Sequence variants of a nanobody against a Tenacibaculum DUF6438 protein

The target is a DUF6438 domain-containing protein from Tenacibaculum.

Target sequence: MKETPLLYYGKTPCMGKCPVFDMYVYNDGKVIYKGLQNVTLEGEHKFSLSKNQLQEIEDELKKVDFNIKNETIRDLPSTILKYNGKKLSVRNKEKIKDLVRLLEKIIE

Starting nanobody, numbered straight along the chain: QLQLVESGGGLVQAGGSLRLSCTASGSATTMGWFRQGPGKEREFVAVILVKRGATYYVDSVKGRFTISRDNAKNTLYLQMNSLKSEDTAVYYCAARPSKNSGEKYWGKGTRVTVSS

Every structure and binding outcome here is a computed prediction, and none comes from an experiment.

Suppose the starting nanobody receives the swaps S101W and E103F. What happens to binding?

Prediction: Binding decreases, and the starting design remains the current lead. Two polar binder residues become large aromatics. Neither design can be placed reliably on the target, so there are no contacts to explain the difference.

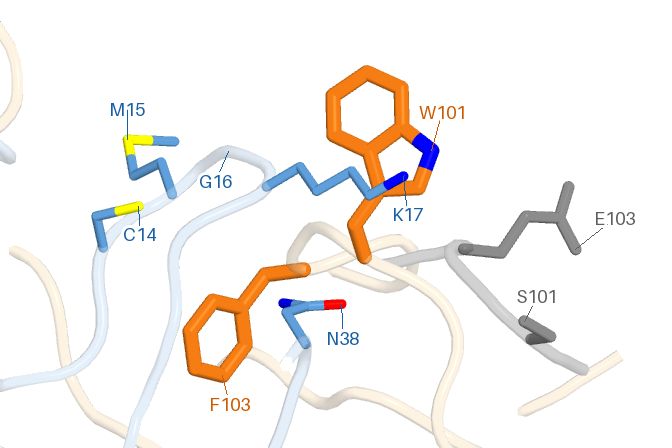
S101W and E103F near target Cys14 to Lys17 and Asn38, with the old binder overlaid on the new, old side chains gray, new ones orange and target residues blue. In every panel, a dashed line is a polar contact in that particular model; the text goes by what most predictions agree on, which may be fewer bonds.

Is the interaction with the target likely to be reinforced by A94Y?

Prediction: No, likely undermined. Tyrosine may be too bulky for the space around the binder's Ala94, but the binding geometry is uncertain with either residue.

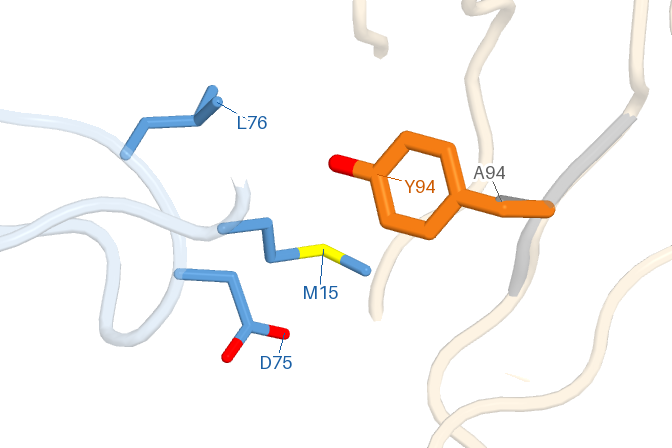
A94Y near target Met15, Asp75 and Leu76, with the old binder overlaid on the new.

With K104T, would the binder hold onto the target more firmly?

Prediction: Yes, far more firmly, and this variant becomes the current lead. The nanobody now has a well-defined position, with its Thr104 resting against target Met15 and hydrogen bonding to that residue's backbone. Threonine offers both a methyl group and a hydroxyl, which probably suit this target loop better than a long, charged lysine.

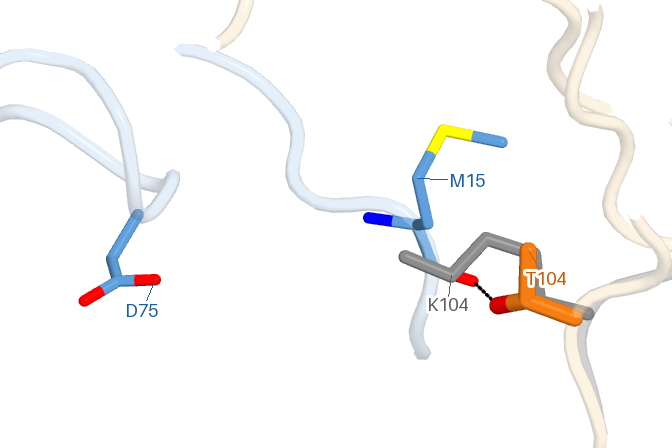
K104T with target Met15 and Asp75.

Can G102E be regarded as beneficial for engagement of the target?

Prediction: No, it is detrimental. The binder's Gly102 makes no consistent contact, whereas Glu102 forms a salt bridge with target Lys17. That gain does not explain the decline. Perhaps the binder loop needs the backbone freedom of glycine more than it needs an ion pair.

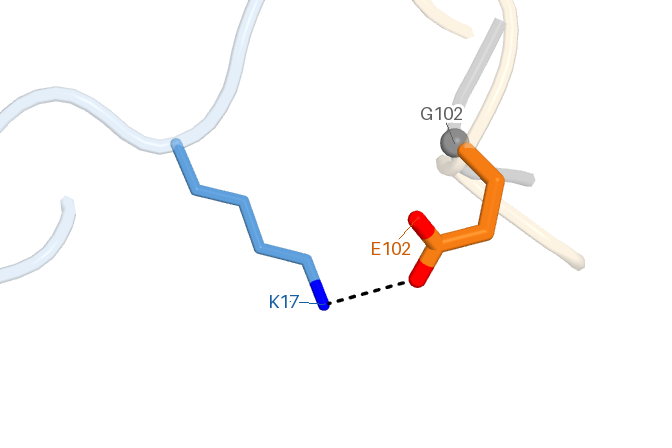
G102E with target Lys17.

If L49I and R96K enter the current lead together, what happens to binding?

Prediction: Binding decreases sharply. In the lead, binder Leu49 lies against target Pro13, Val20 and Gln37. Binder Arg96 hydrogen bonds to the backbone of target Met15 and touches Gly16 and Lys17. Although both swaps look conservative, the variant has no dependable placement, and either could be responsible.

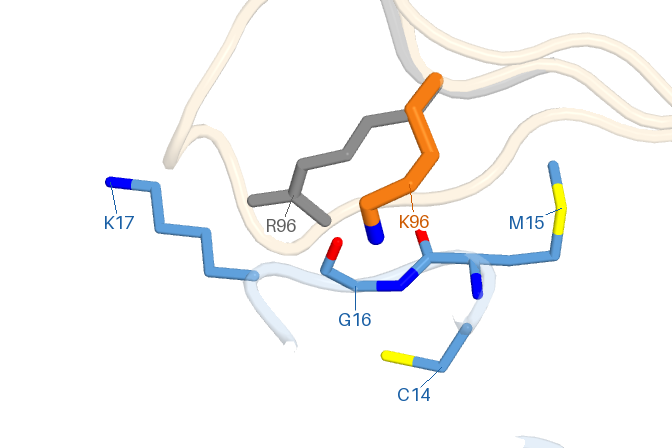
R96K near target Cys14 to Lys17, with the variant overlaid on the earlier design.

Is T30L likely to reinforce the interaction?

Prediction: No, it likely undermines it. Binder Thr30 touches target Met15 and hydrogen bonds to Gln37. Leucine keeps the Met15 contact and reaches target Pro13, but cannot make the hydrogen bond. Elsewhere, binder Leu49 gains contact with target Leu36, and binder Arg96 loses its packing against target Lys17. The added nonpolar contact apparently fails to repay these losses.

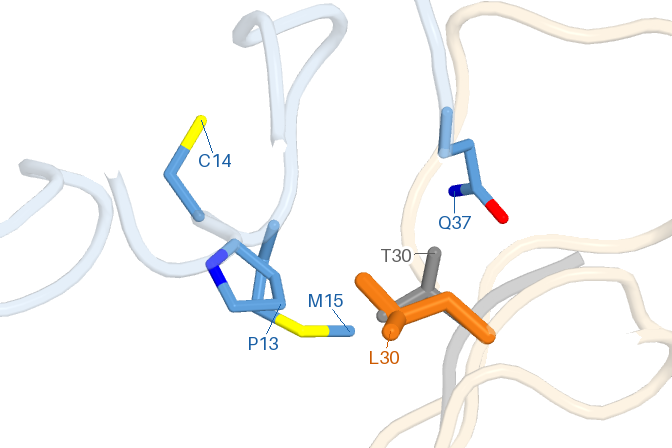
T30L with target Pro13, Cys14, Met15 and Gln37.

Given R52T and R96K, would the binder grip the target more firmly?

Prediction: No, far less firmly. The lead's Arg52 rests against target Leu36 and hydrogen bonds to its backbone, while its Arg96 bonds to the backbone of target Met15. With both replaced, the arrangement of the complex becomes uncertain. R96K is suspect because it now appears in two large declines, but neither isolates it.

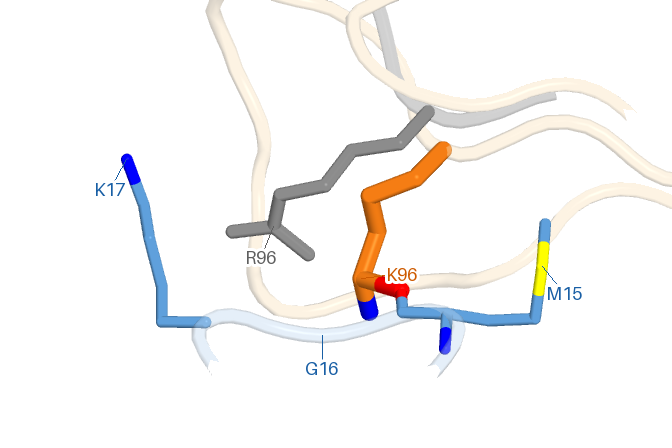
R96K with target Met15, Gly16 and Lys17.

Can the pair T30M and Y56W be considered beneficial for engaging the target?

Prediction: No, it is strongly detrimental. Methionine lacks the hydroxyl that binder Thr30 offers target Gln37, and tryptophan enlarges the binder ring that covers target Thr12, Pro13 and Val20. The variant finds no clear position on the target. Crowding or the missing hydrogen bond could contribute, but the two swaps cannot be separated.

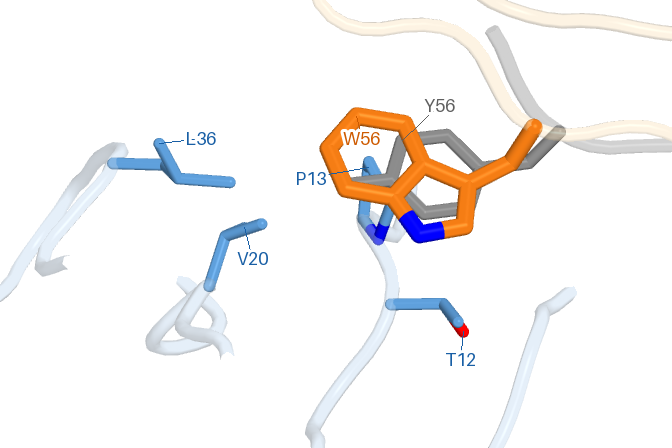
Y56W with target Thr12, Pro13, Val20 and Leu36.

Suppose R96Q is introduced on its own. What happens to binding?

Prediction: Binding increases, and R96Q joins K104T in the current lead. Binder Arg96 hydrogen bonds to the backbone of target Met15, but brings its positive charge close to target Lys17. Neutral Gln96 lies against target Met15 and Gly16 and bonds to the Gly16 backbone. The benefit plausibly comes from removing repulsion while keeping a polar link to the loop.

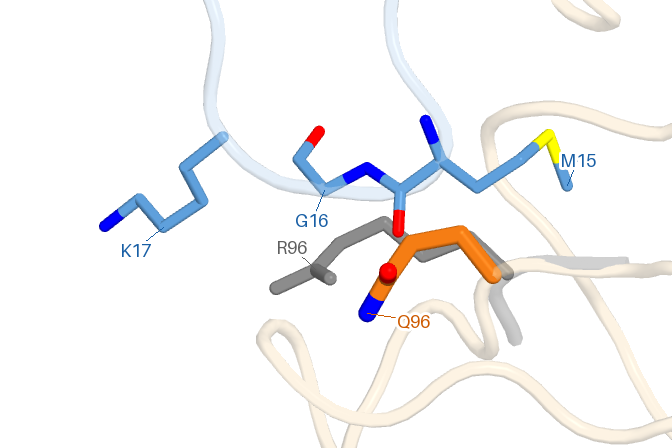
R96Q with target Met15, Gly16 and Lys17.

Is the interaction likely to be strengthened by A94L?

Prediction: No, likely weakened. Binder Ala94 just grazes target Met15, and Leu94 makes no lasting contact. Binder Trp106 now meets Met15, but binder Thr30 and Gln96 stop packing against it, and Gln96 also loses its packing with target Gly16. As with tyrosine, the result suggests that bulk at position 94 disturbs the surrounding fit.

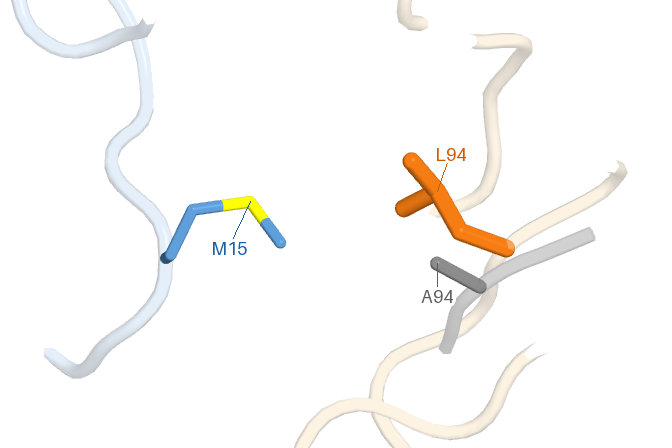
A94L with target Met15.

With T29L, would the binder hold on more firmly?

Prediction: No, about as firmly as before, and the current lead keeps Thr29. Either side chain only brushes target Gln37, so this position seems too peripheral for the swap to matter.

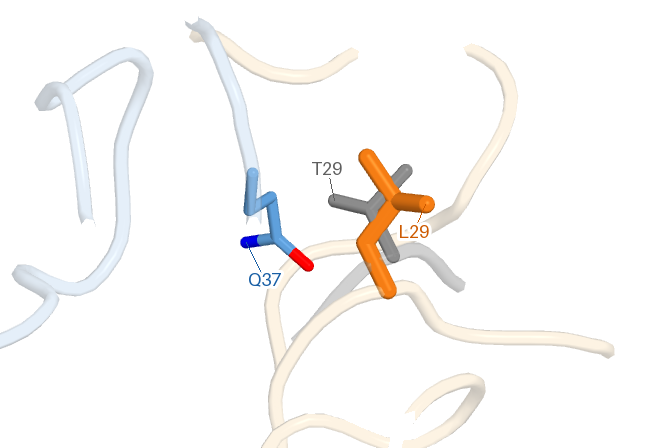
T29L with target Gln37.

Does Y56R count as beneficial for engagement of the target?

Prediction: No, it is highly detrimental. Binder Tyr56 sits against target Thr12 and Pro13, and with arginine there the nanobody loses its defined placement. Aromatic rings stack well on proline, and a flexible, charged chain is probably a poor substitute.

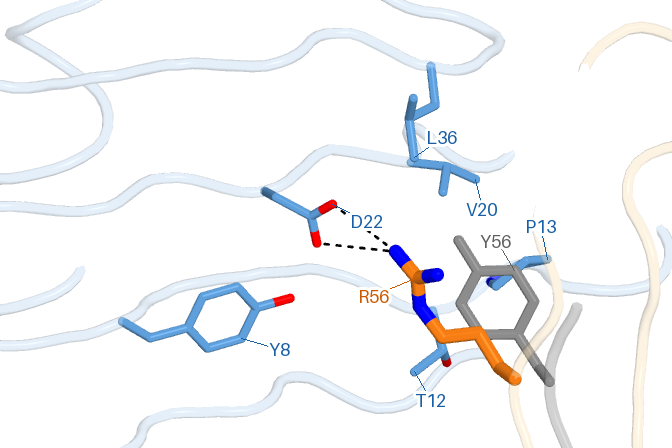
Y56R with target Tyr8, Thr12, Pro13, Val20, Asp22 and Leu36.

If the current lead receives L49V, what happens to binding?

Prediction: Binding decreases steeply. Binder Leu49 spans Pro13 in the target's loop and Val20 and Gln37 in its strands, whereas the valine variant cannot be positioned with confidence. Valine is also hydrophobic, but it is shorter and branches nearer the backbone, so reach and shape appear to matter here.

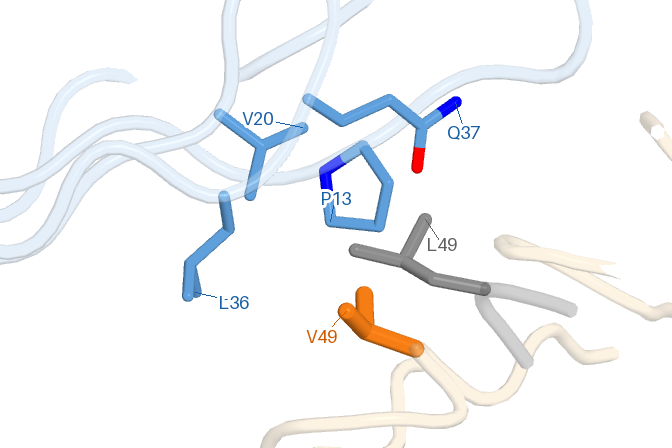
L49V with target Pro13, Val20, Leu36 and Gln37.

Are R52A and Q96N together likely to reinforce the interaction?

Prediction: Yes, it is likely reinforced, and both swaps pass into the current lead. Binder Ala52 still touches target Leu36, though without arginine's hydrogen bond to its backbone. Binder Asn96 gives up glutamine's packing against target Gly16, but keeps the backbone hydrogen bond there and the contact with Met15. Binder Val47 also parts from target Leu76. These losses do not explain the gain. Shorter side chains may cost less to hold in place, but neither swap can be credited alone.

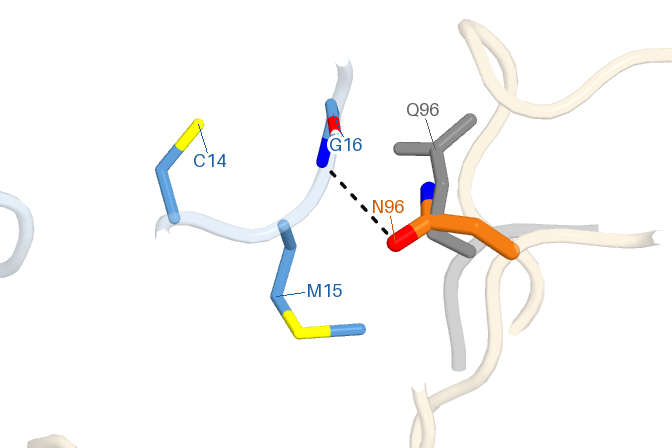
Q96N with target Cys14, Met15 and Gly16.

Carrying A95E, would the binder hold the target more firmly?

Prediction: No, less firmly. Both alanine and glutamate make only glancing contact with target Met15. However, the neighbouring binder Asn96 shifts its hydrogen bond from the backbone of target Gly16 to that of Met15, hinting that the larger, charged residue alters the fit indirectly.

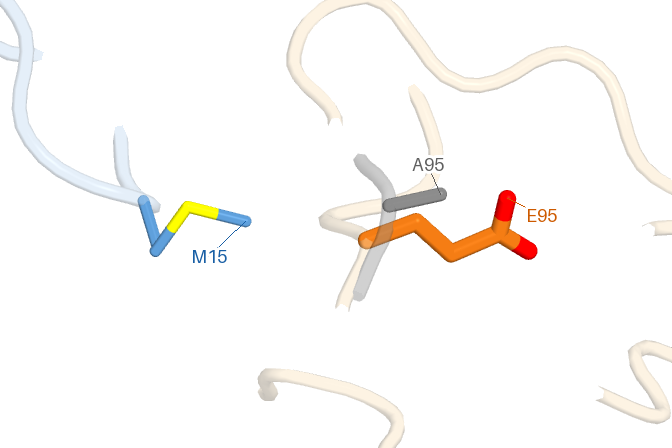
A95E with target Met15.

Can T30N combined with L49M be regarded as beneficial?

Prediction: No, it is severely detrimental. Binder Met49 touches the same target residues as leucine: Pro13, Val20, Leu36 and Gln37. Binder Asn30 keeps the hydrogen bond to Gln37 and adds one to the backbone of target Cys14, but loses threonine's contact with Met15. That loss is a possible cause, although a poorer fit by the flexible Met49 cannot be excluded.

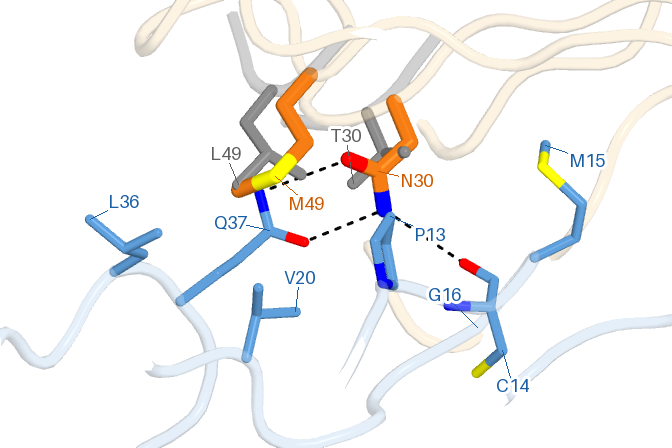
T30N and L49M with target Pro13 to Gly16, Val20, Leu36 and Gln37.

Suppose Y56R is introduced now that the current lead has Ala52 and Asn96. What happens to binding?

Prediction: Binding again decreases greatly. Binder Arg56 retains tyrosine's contacts with target Thr12 and Pro13 and adds a salt bridge to Asp22. Elsewhere, binder Asp59 pairs with target Lys87, and binder Phe34 and Ala94 settle against target Asp75 and Met15, respectively. But binder Phe44 loses its main-chain hydrogen bond with target Arg74 and its contact with Leu76. The interface seems to shift, and the new salt bridges apparently cannot make up for the aromatic ring and the Phe44 contacts.

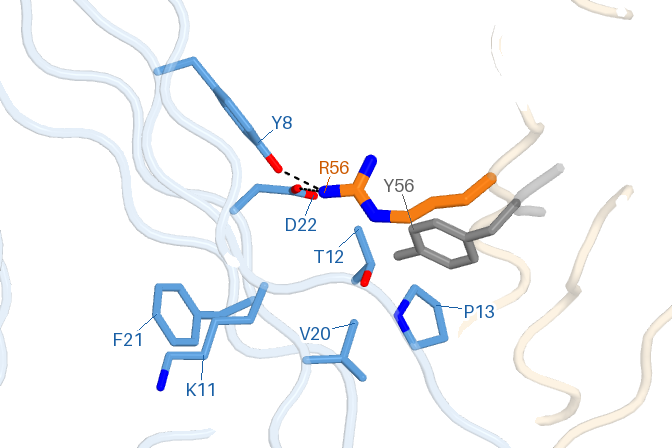
Y56R with target Tyr8, Lys11 to Pro13 and Val20 to Asp22.

The best design overall carries R52A, R96N (by way of glutamine) and K104T. It is predicted to bind far better than the starting nanobody, with moderate confidence in the modelled interface.

Its sequence: QLQLVESGGGLVQAGGSLRLSCTASGSATTMGWFRQGPGKEREFVAVILVKAGATYYVDSVKGRFTISRDNAKNTLYLQMNSLKSEDTAVYYCAANPSKNSGETYWGKGTRVTVSS

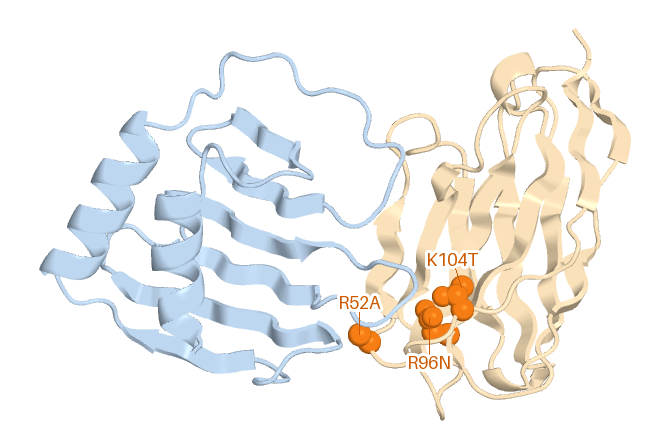
The final complex, with the target pale blue, the binder pale orange and the side chains that differ from the start as orange spheres.

The predictions favor a binder that fits closely around the target loop from Pro13 to Lys17. Binder Thr30, Phe34, Asn96 and Thr104 gather around target Met15, with Thr30 also hydrogen bonding to target Gln37 and Asn96 to the Gly16 backbone. Compact, neutral, polar side chains suit positions 30, 96 and 104. Target Pro13 is met by binder Val47, Leu49 and Tyr56, and the leucine and tyrosine are preferred to every replacement tried, alone or in a pair. Alanine suffices at binder position 52 beside target Leu36, while binder Phe44 engages a second target loop at Arg74 and Leu76.

The predictions disfavor bulk at binder position 94, glutamate at 95 or 102, lysine at 104 and, probably, positive charge at 96 near target Lys17. They also caution against trading existing packing for an extra hydrogen bond or salt bridge.